# Reshaping a nanobody against a GNAT family acetyltransferase

Our target was a GNAT family acetyltransferase from Eubacteriales, or possibly one domain of it. The site was a helical stretch near its C-terminus, flanked by a strand and by the start of the chain.

Target sequence: MIERTDIFNINFYKKERFHGSYKGMHYRIEKYEPEEGDTVLRVTVWPGPYNFDTTPDEQKNCASYPFTEDGLTQVCDHLNEFYAAHFCN

The binder was a nanobody of 118 residues, numbered sequentially along the chain.

Starting sequence: QVQLVESGGGLVQAGGSLRLSCAASRSDLRIGVMGWYRQAPGKQRELVADIFRSGYTNYADSVKGRFTIARDNAKNTAYLQMNSLKPEDTAVYYCNAAIRTRRFERLWGQGTQVTVSS

The predicted pose of the binder on its target:
Amino acid sequence: MIERTDIFNINFYKKERFHGSYKGMHYRIEKYEPEEGDTVLRVTVWPGPYNFDTTPDEQKNCASYPFTEDGLTQVCDHLNEFYAAHFCN
Amino acid sequence: QVQLVESGGGLVQAGGSLRLSCAASRSDLRIGVMGWYRQAPGKQRELVADIFRSGYTNYADSVKGRFTIARDNAKNTAYLQMNSLKPEDTAVYYCNAAIRTRRFERLWGQGTQVTVSS
């Protein structure tokens, strides 16, 4: 499974985004600042083998969580649940 | 051992509604994604809907707008509200849940028959 420590702390995401993969599941975690509303963590999941920019948008699945350490725990849970439901064979 | 206990199936006329329930036999376990698959005779088992602990949901295109999945994390229980039922929804519905382990163990319920008559 993806460990919470594999995806860095909240301070990392103030300035950076992270692209990872787990057994064919690709994901990107980033700060997202909507025009209205609070800053969030946005997690995007897609099948391989291509990177984010090459992958068609209809293959990308997006969710948002609070921009906090607790929100990163939820992102980690989201990634593991997504893997279990849609990628684990 | 943990089991998924399903209820709520049956016979209903087209246009009717049913609500399926699926409860894990232990409330002290951290259950990850929960959902329903269905299998009609001679067909492959297909995902109907699933729901993450966070409330994030996925639906098959064939049920969007008609079915709603929800969960109660304190009870490790999921619910599938099925509205506007069609004869094509006739199948055995299987609850599924993933236990958060390094191997992602999957649990299956016994199956619940849903029959929609025209």

Every substitution was in the nanobody. Its partners on the target were Met1, the strand from Asn61 to Tyr65, the helix from Asp77 to His86, and Cys88. All structures and changes in binding came from computer prediction, with nothing measured at the bench.

## Y56Q + T101N

We began with Tyr56 in CDR2, which lay against the target's Ala63, His78 and Phe82, and Thr101 in CDR3, which only grazed Met1.

Predicted affinity fell sharply from that of the starting design. Asn101 remained peripheral, Gln56 merely skimmed the surface, and the nanobody's hydrogen bonds to His86 and Tyr65 disappeared. Losing the aromatic ring was the likelier cause, though it was not tested alone.

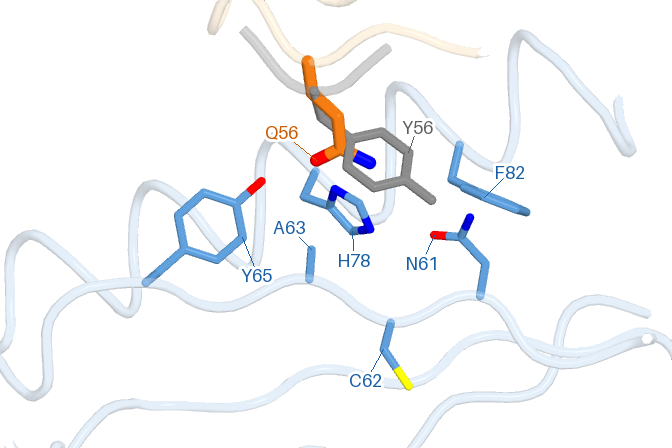
Y56Q near target Ala63, His78 and Phe82, with the old side chain in gray, the new in orange and target residues in blue. These views use one predicted model apiece and draw its polar contacts as dashes; the discussion ignores those that don't recur across predictions.

## F52L + R53S

In CDR2, Phe52 nestled among the target's His78, Glu81 and Phe82, while Arg53 leaned on Glu81 and made a backbone hydrogen bond to it.

This mutant ranked lower than the start. Ser53 added a hydrogen bond to Glu81, but Leu52 no longer reached Phe82, and the nanobody's Arg30 lost its salt bridge to Asp77. Neither substitution could be singled out.

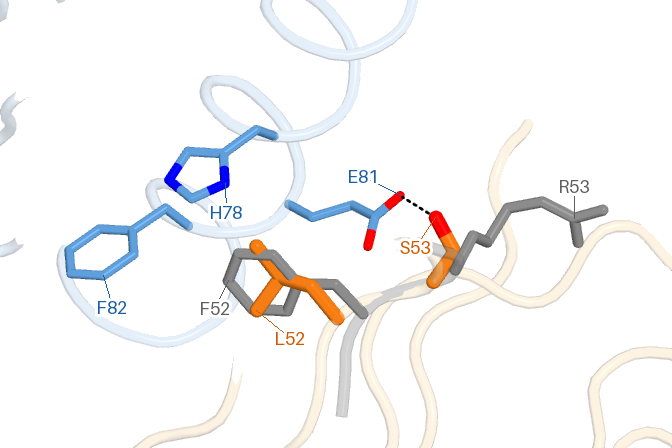
F52L + R53S beside target His78, Glu81 and Phe82.

## R53S + N58M

Here the replacement of Arg53, against the target's Glu81, was paired with one at Asn58, a CDR2 residue that just brushed His86.

Predicted affinity rose, making this the best design so far. Ser53 hydrogen-bonded to Glu81 through both backbone and side chain, and Met58 settled against Phe82 and His86. A flexible, nonpolar methionine plausibly suited those rings, but the gain belonged to the pair.

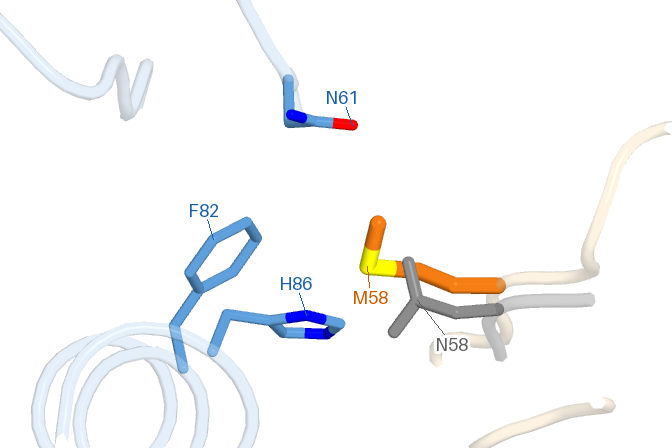
N58M beside target Asn61, Phe82 and His86.

## G32H + V33G

Turning to CDR1, Gly32 hardly met the target's Glu81, whereas Val33 rested on Glu81 and Ala85 and made a backbone hydrogen bond to the former.

The mutant ranked below the best design so far. His32 gained packing and a hydrogen bond with Glu81, but Gly33 lost nearly all contact. Removing the valine may have left a gap and loosened the loop.

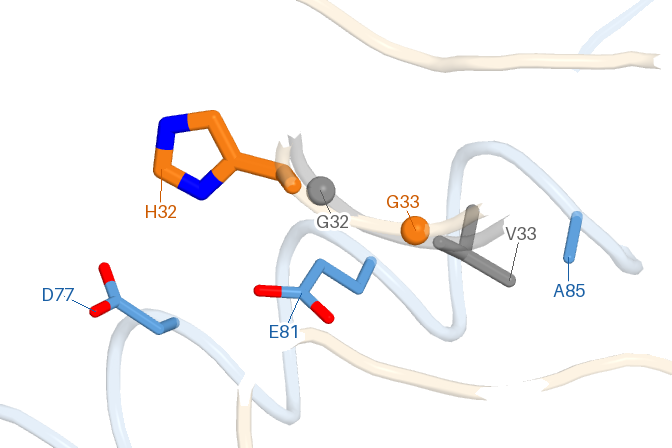
V33G + G32H beside target Asp77, Glu81 and Ala85.

## F52W + M58N

These substitutions replaced both CDR2 residues then packed against the target's Phe82. Phe52 also met His78 and Glu81, and Met58 also met His86.

Predicted affinity dropped steeply, and the nanobody could not be placed reliably. Tryptophan may have been too bulky, but there were no dependable contacts to test that idea.

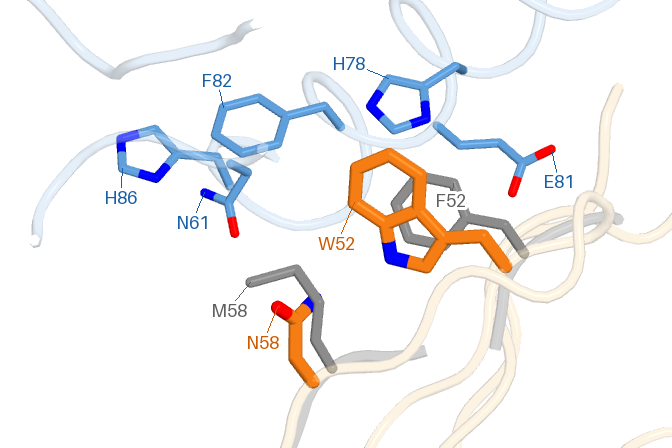
F52W + M58N with target His78, Glu81, Phe82 and His86.

## R102Y

Arg102, in CDR3, made only a glancing contact with the target's Met1.

The ranking was essentially unchanged, and arginine stayed. Tyr102 was just as distant, suggesting that this position contributed little.

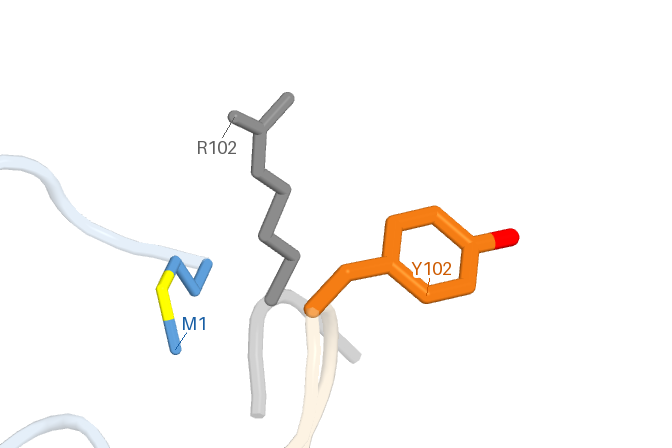
R102Y near target Met1.

## G32L + R100Y

Gly32 in CDR1 offered the target's Glu81 almost nothing, while Arg100 in CDR3 formed a salt bridge with Asp77.

The mutant ranked higher and became the best design so far. Leu32 lay along Glu81, and Tyr100 against Met1. The nanobody's Ala98 now reached Ala84, and its Phe104 reached Tyr83 and Cys88. This broader packing apparently outweighed losing the salt bridge and Val33's backbone hydrogen bond.

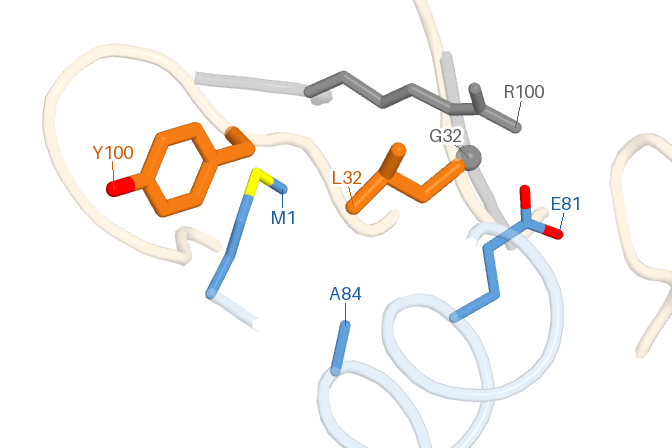
R100Y + G32L near target Met1, Glu81 and Ala84, with the old binder laid onto the new pose.

## M58A

Next came a single substitution at Met58, which covered the target's Phe82 and His86.

The predicted loss of affinity was large. Ala58 made no lasting contact, and the nanobody's Asp50 lost its hydrogen bond to His86. A side chain long enough to reach that histidine may have helped to support the bond.

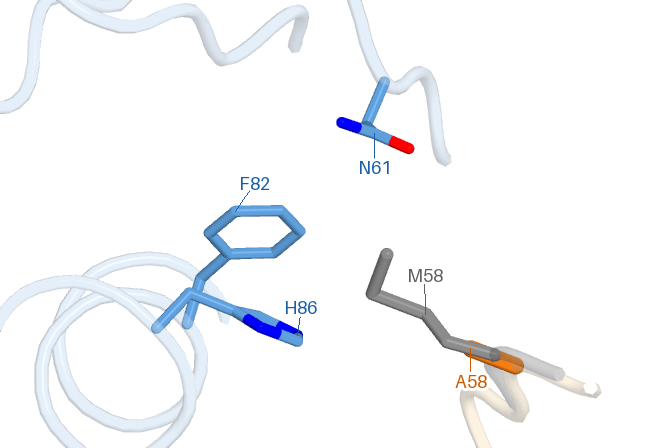
M58A beside target Asn61, Phe82 and His86.

## A98I

Ala98, at the base of CDR3, sat against the target's Ala84.

Predicted affinity rose, and this mutant took over as the best design so far. Ile98 spanned Ala84 and Ala85, and the nanobody's Tyr56 regained contact with Phe82. Two alanines leave a shallow, nonpolar patch on a helix, which the larger side chain probably covered better.

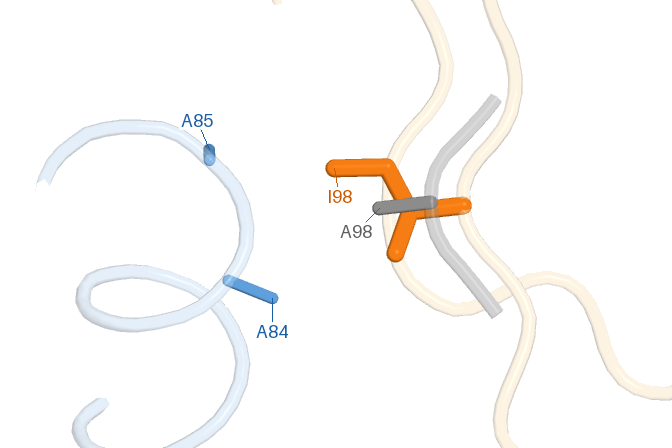
A98I beside target Ala84 and Ala85.

## S53Q + F104T

Ser53 hydrogen-bonded to the target's Glu81. Phe104, in CDR3, lay among Met1, Asn80, Tyr83, Ala84 and Cys88.

This mutant ranked far lower. Gln53 preserved the hydrogen bonds, but Thr104 only skimmed Ala84, and the nanobody's Arg30 parted from Asp77. Most likely, a small polar residue could not fill the ring's place.

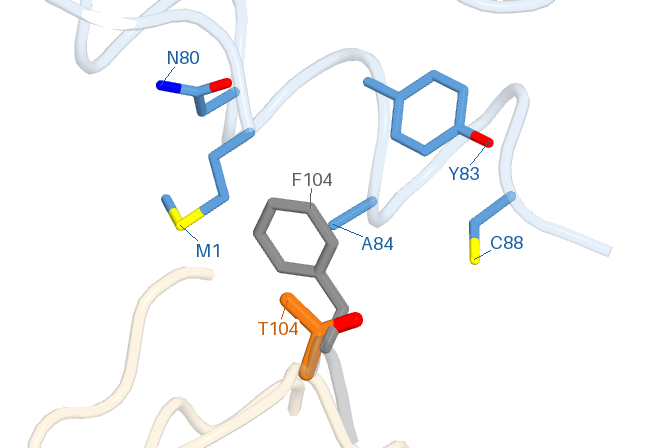
F104T among target Met1, Asn80, Tyr83, Ala84 and Cys88.

## F52K + F104V

Two phenylalanines were replaced together: Phe52, against the target's His78, Glu81 and Phe82, and Phe104, in the hollow around Tyr83 and Ala84.

Predicted affinity plunged, and no trustworthy binding arrangement emerged. A charge at one position and a smaller residue at the other presumably sacrificed too much nonpolar contact.

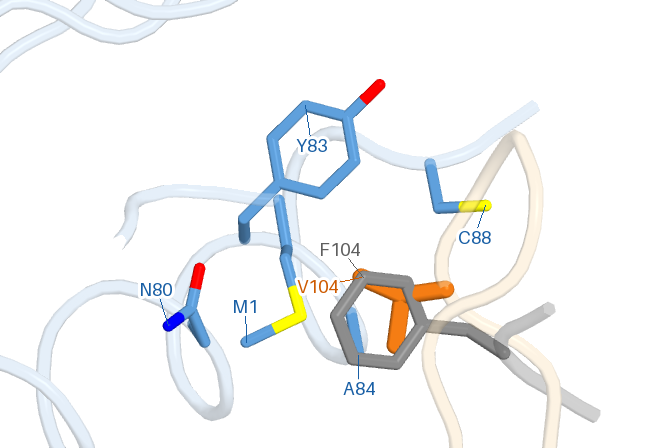
F104V with target Met1, Asn80, Tyr83, Ala84 and Cys88.

## F52L

This time Phe52, still touching the target's His78, Glu81 and Phe82, was replaced alone.

The mutant ranked about level with the best design so far and was not adopted. Leu52 kept His78 and Glu81 but missed Phe82, while the nanobody's Met58 picked up Asn61. In this background, a nonpolar side chain without a ring seemed sufficient.

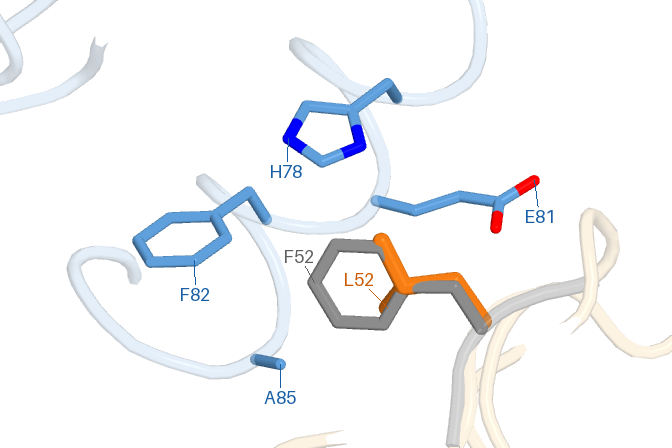
F52L beside target His78, Glu81, Phe82 and Ala85.

## D50L + S54D

Both original residues made hydrogen bonds from CDR2: Asp50 to the target's His86, and Ser54 to Tyr65, which it also rested against.

The ranking fell a long way, and the complex could not be modelled with confidence. Leucine's side chain cannot hydrogen-bond, and aspartate brought a charge beside Tyr65. Either could have been responsible.

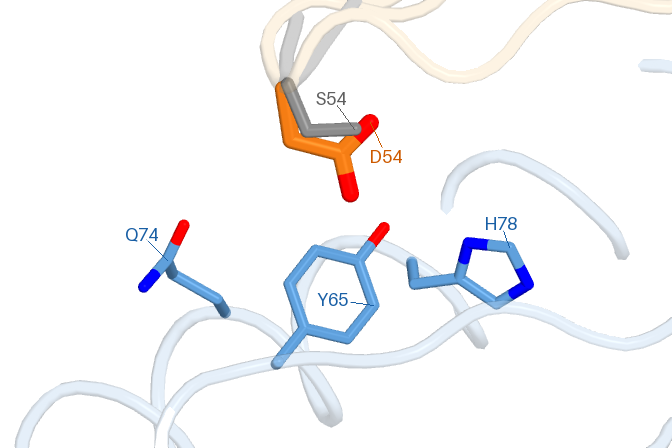
S54D near target Tyr65, Gln74 and His78, with the mutant laid onto the earlier design's pose.

## L32N + R106Q

Leu32 lay along the target's Glu81, and Arg106 in CDR3 hydrogen-bonded to the backbone of Ala84 and Ala85.

There was a large fall in predicted affinity. Asn32 kept contact with Glu81 and added a hydrogen bond, but Gln106 made no stable contact, and the nanobody's Phe104 lost Tyr83. Arginine's reach and charge suit the carbonyls at the end of a helix, so its loss was the stronger suspect.

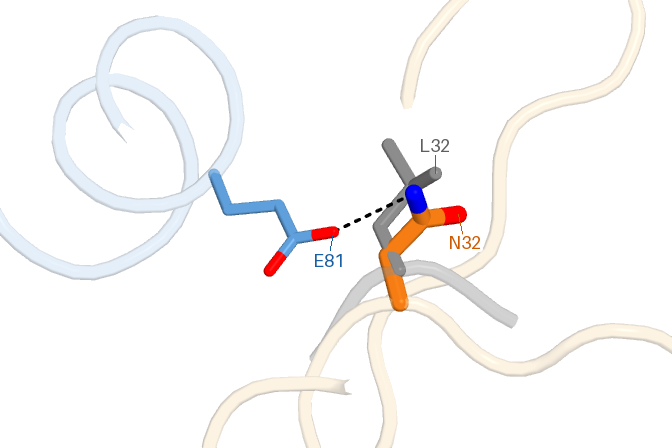
L32N beside target Glu81.

## S53R + Y100L

Here Ser53, hydrogen-bonded to the target's Glu81, reverted to arginine, and Tyr100, resting on Met1, became leucine.

Predicted affinity held steady, so neither was kept. Leu100 still met Met1. Arg53 formed salt bridges with Asp77 and Glu81, but the nanobody's Arg30 lost its own to Asp77, perhaps cancelling the benefit.

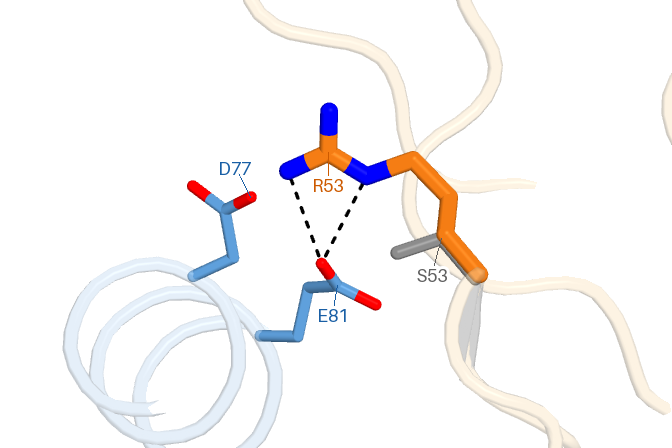
S53R beside target Asp77 and Glu81.

## I98V + Y100D

Within CDR3, Ile98 covered the target's Ala84 and Ala85, and Tyr100 touched Met1.

The mutant ranked lower. Val98 retained both alanines, but Asp100 had no lasting partner. Despite new contacts elsewhere, the nanobody's Phe104 lost Met1, Tyr56 lost Phe82, and Arg30 lost Asp77. A negative charge was probably a poor match for a methionine near an acidic helix.

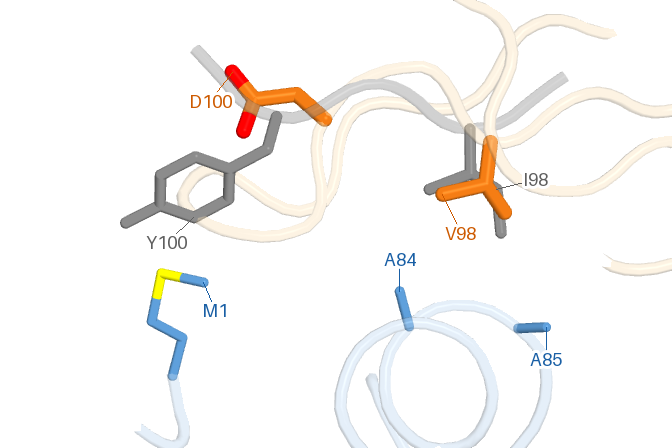
I98V + Y100D near target Met1, Ala84 and Ala85.

## S53R + M58N

This pair restored two starting residues, replacing Ser53 at the target's Glu81 and Met58 over Phe82 and His86.

Predicted affinity fell. Arg53 kept only the backbone hydrogen bond, with no salt bridges this time, and Asn58 touched only His86. The two small losses may have added up.

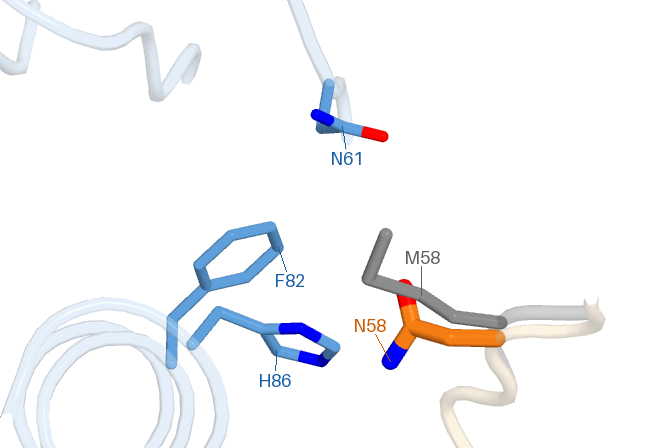
M58N beside target Asn61, Phe82 and His86.

## M58N

Met58, against the target's Phe82 and His86, was then exchanged with Ser53 left in place.

The ranking scarcely moved, and methionine was retained. Asn58 gave up Phe82 but, unlike alanine, still reached His86, which appeared to be the contact that mattered. The preceding fall therefore seemed to involve Arg53, alone or in combination.

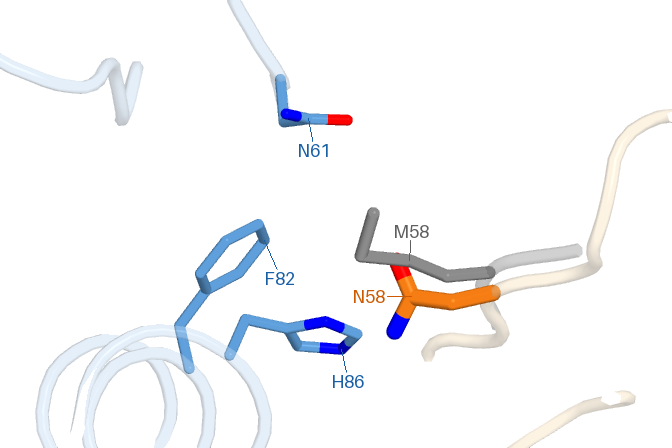
M58N with target Asn61, Phe82 and His86.

## D50Q + F52Y

Asp50 hydrogen-bonded to the target's His86, and nearby Phe52 sat among His78, Glu81 and Phe82.

This mutant came out lower in the ranking. Both new residues kept those contacts, although the nanobody's Val33 lost Ala85 and Tyr56 lost Phe82. Larger side chains may have displaced their neighbours, but the contacts gave no clear explanation.

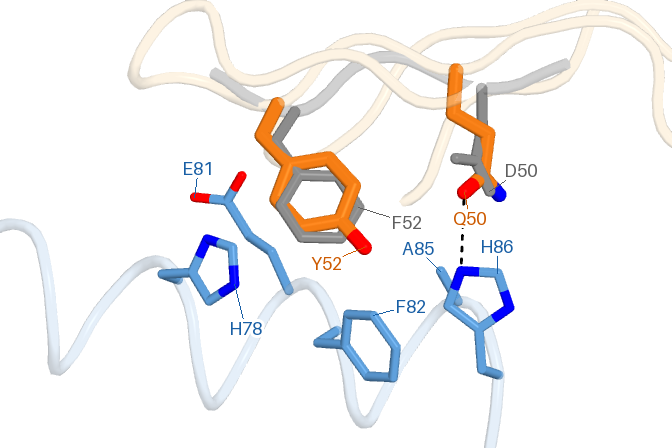
F52Y + D50Q among target His78, Glu81, Phe82, Ala85 and His86.

## What the target asked of a binder

The best design overall carried G32L + R53S + N58M + A98I + R100Y. It ranked far higher than the start, with a confidently predicted interface.

Final sequence: QVQLVESGGGLVQAGGSLRLSCAASRSDLRILVMGWYRQAPGKQRELVADIFSSGYTMYADSVKGRFTIARDNAKNTAYLQMNSLKPEDTAVYYCNAIIYTRRFERLWGQGTQVTVSS

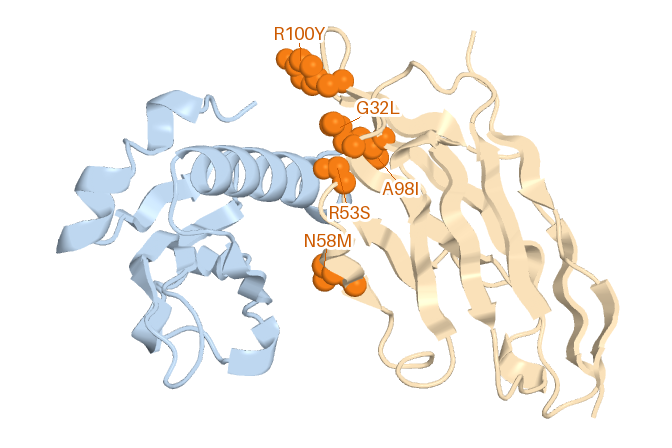
The final complex, with the target in pale blue, the binder in pale orange and side chains that differ from the start as orange spheres.

The predictions favored nonpolar coverage of the target's helix. In CDR3, that meant isoleucine at 98 over Ala84 and Ala85, phenylalanine at 104 beside Tyr83, and tyrosine or perhaps leucine at 100 against Met1. In CDR1, Leu32 and Val33 covered Glu81. In CDR2, the predictions favored phenylalanine or leucine at 52, tyrosine at 56, and a residue at 58 long enough to reach His86.

Polar contacts framed this surface, from nanobody to target: Arg30 to Asp77, Asp50 to His86, Ser53 to Glu81, Ser54 to Tyr65, and Arg106 to the backbone of Ala84 and Ala85.

The clearest thing to avoid was alanine at 58. Paired substitutions also argued, less directly, against shrinking 33 or 104, losing Tyr56 or Arg106, enlarging or charging 52, and placing aspartate at 54 or 100. Extra hydrogen bonds or salt bridges to Glu81 did not guarantee higher predicted affinity.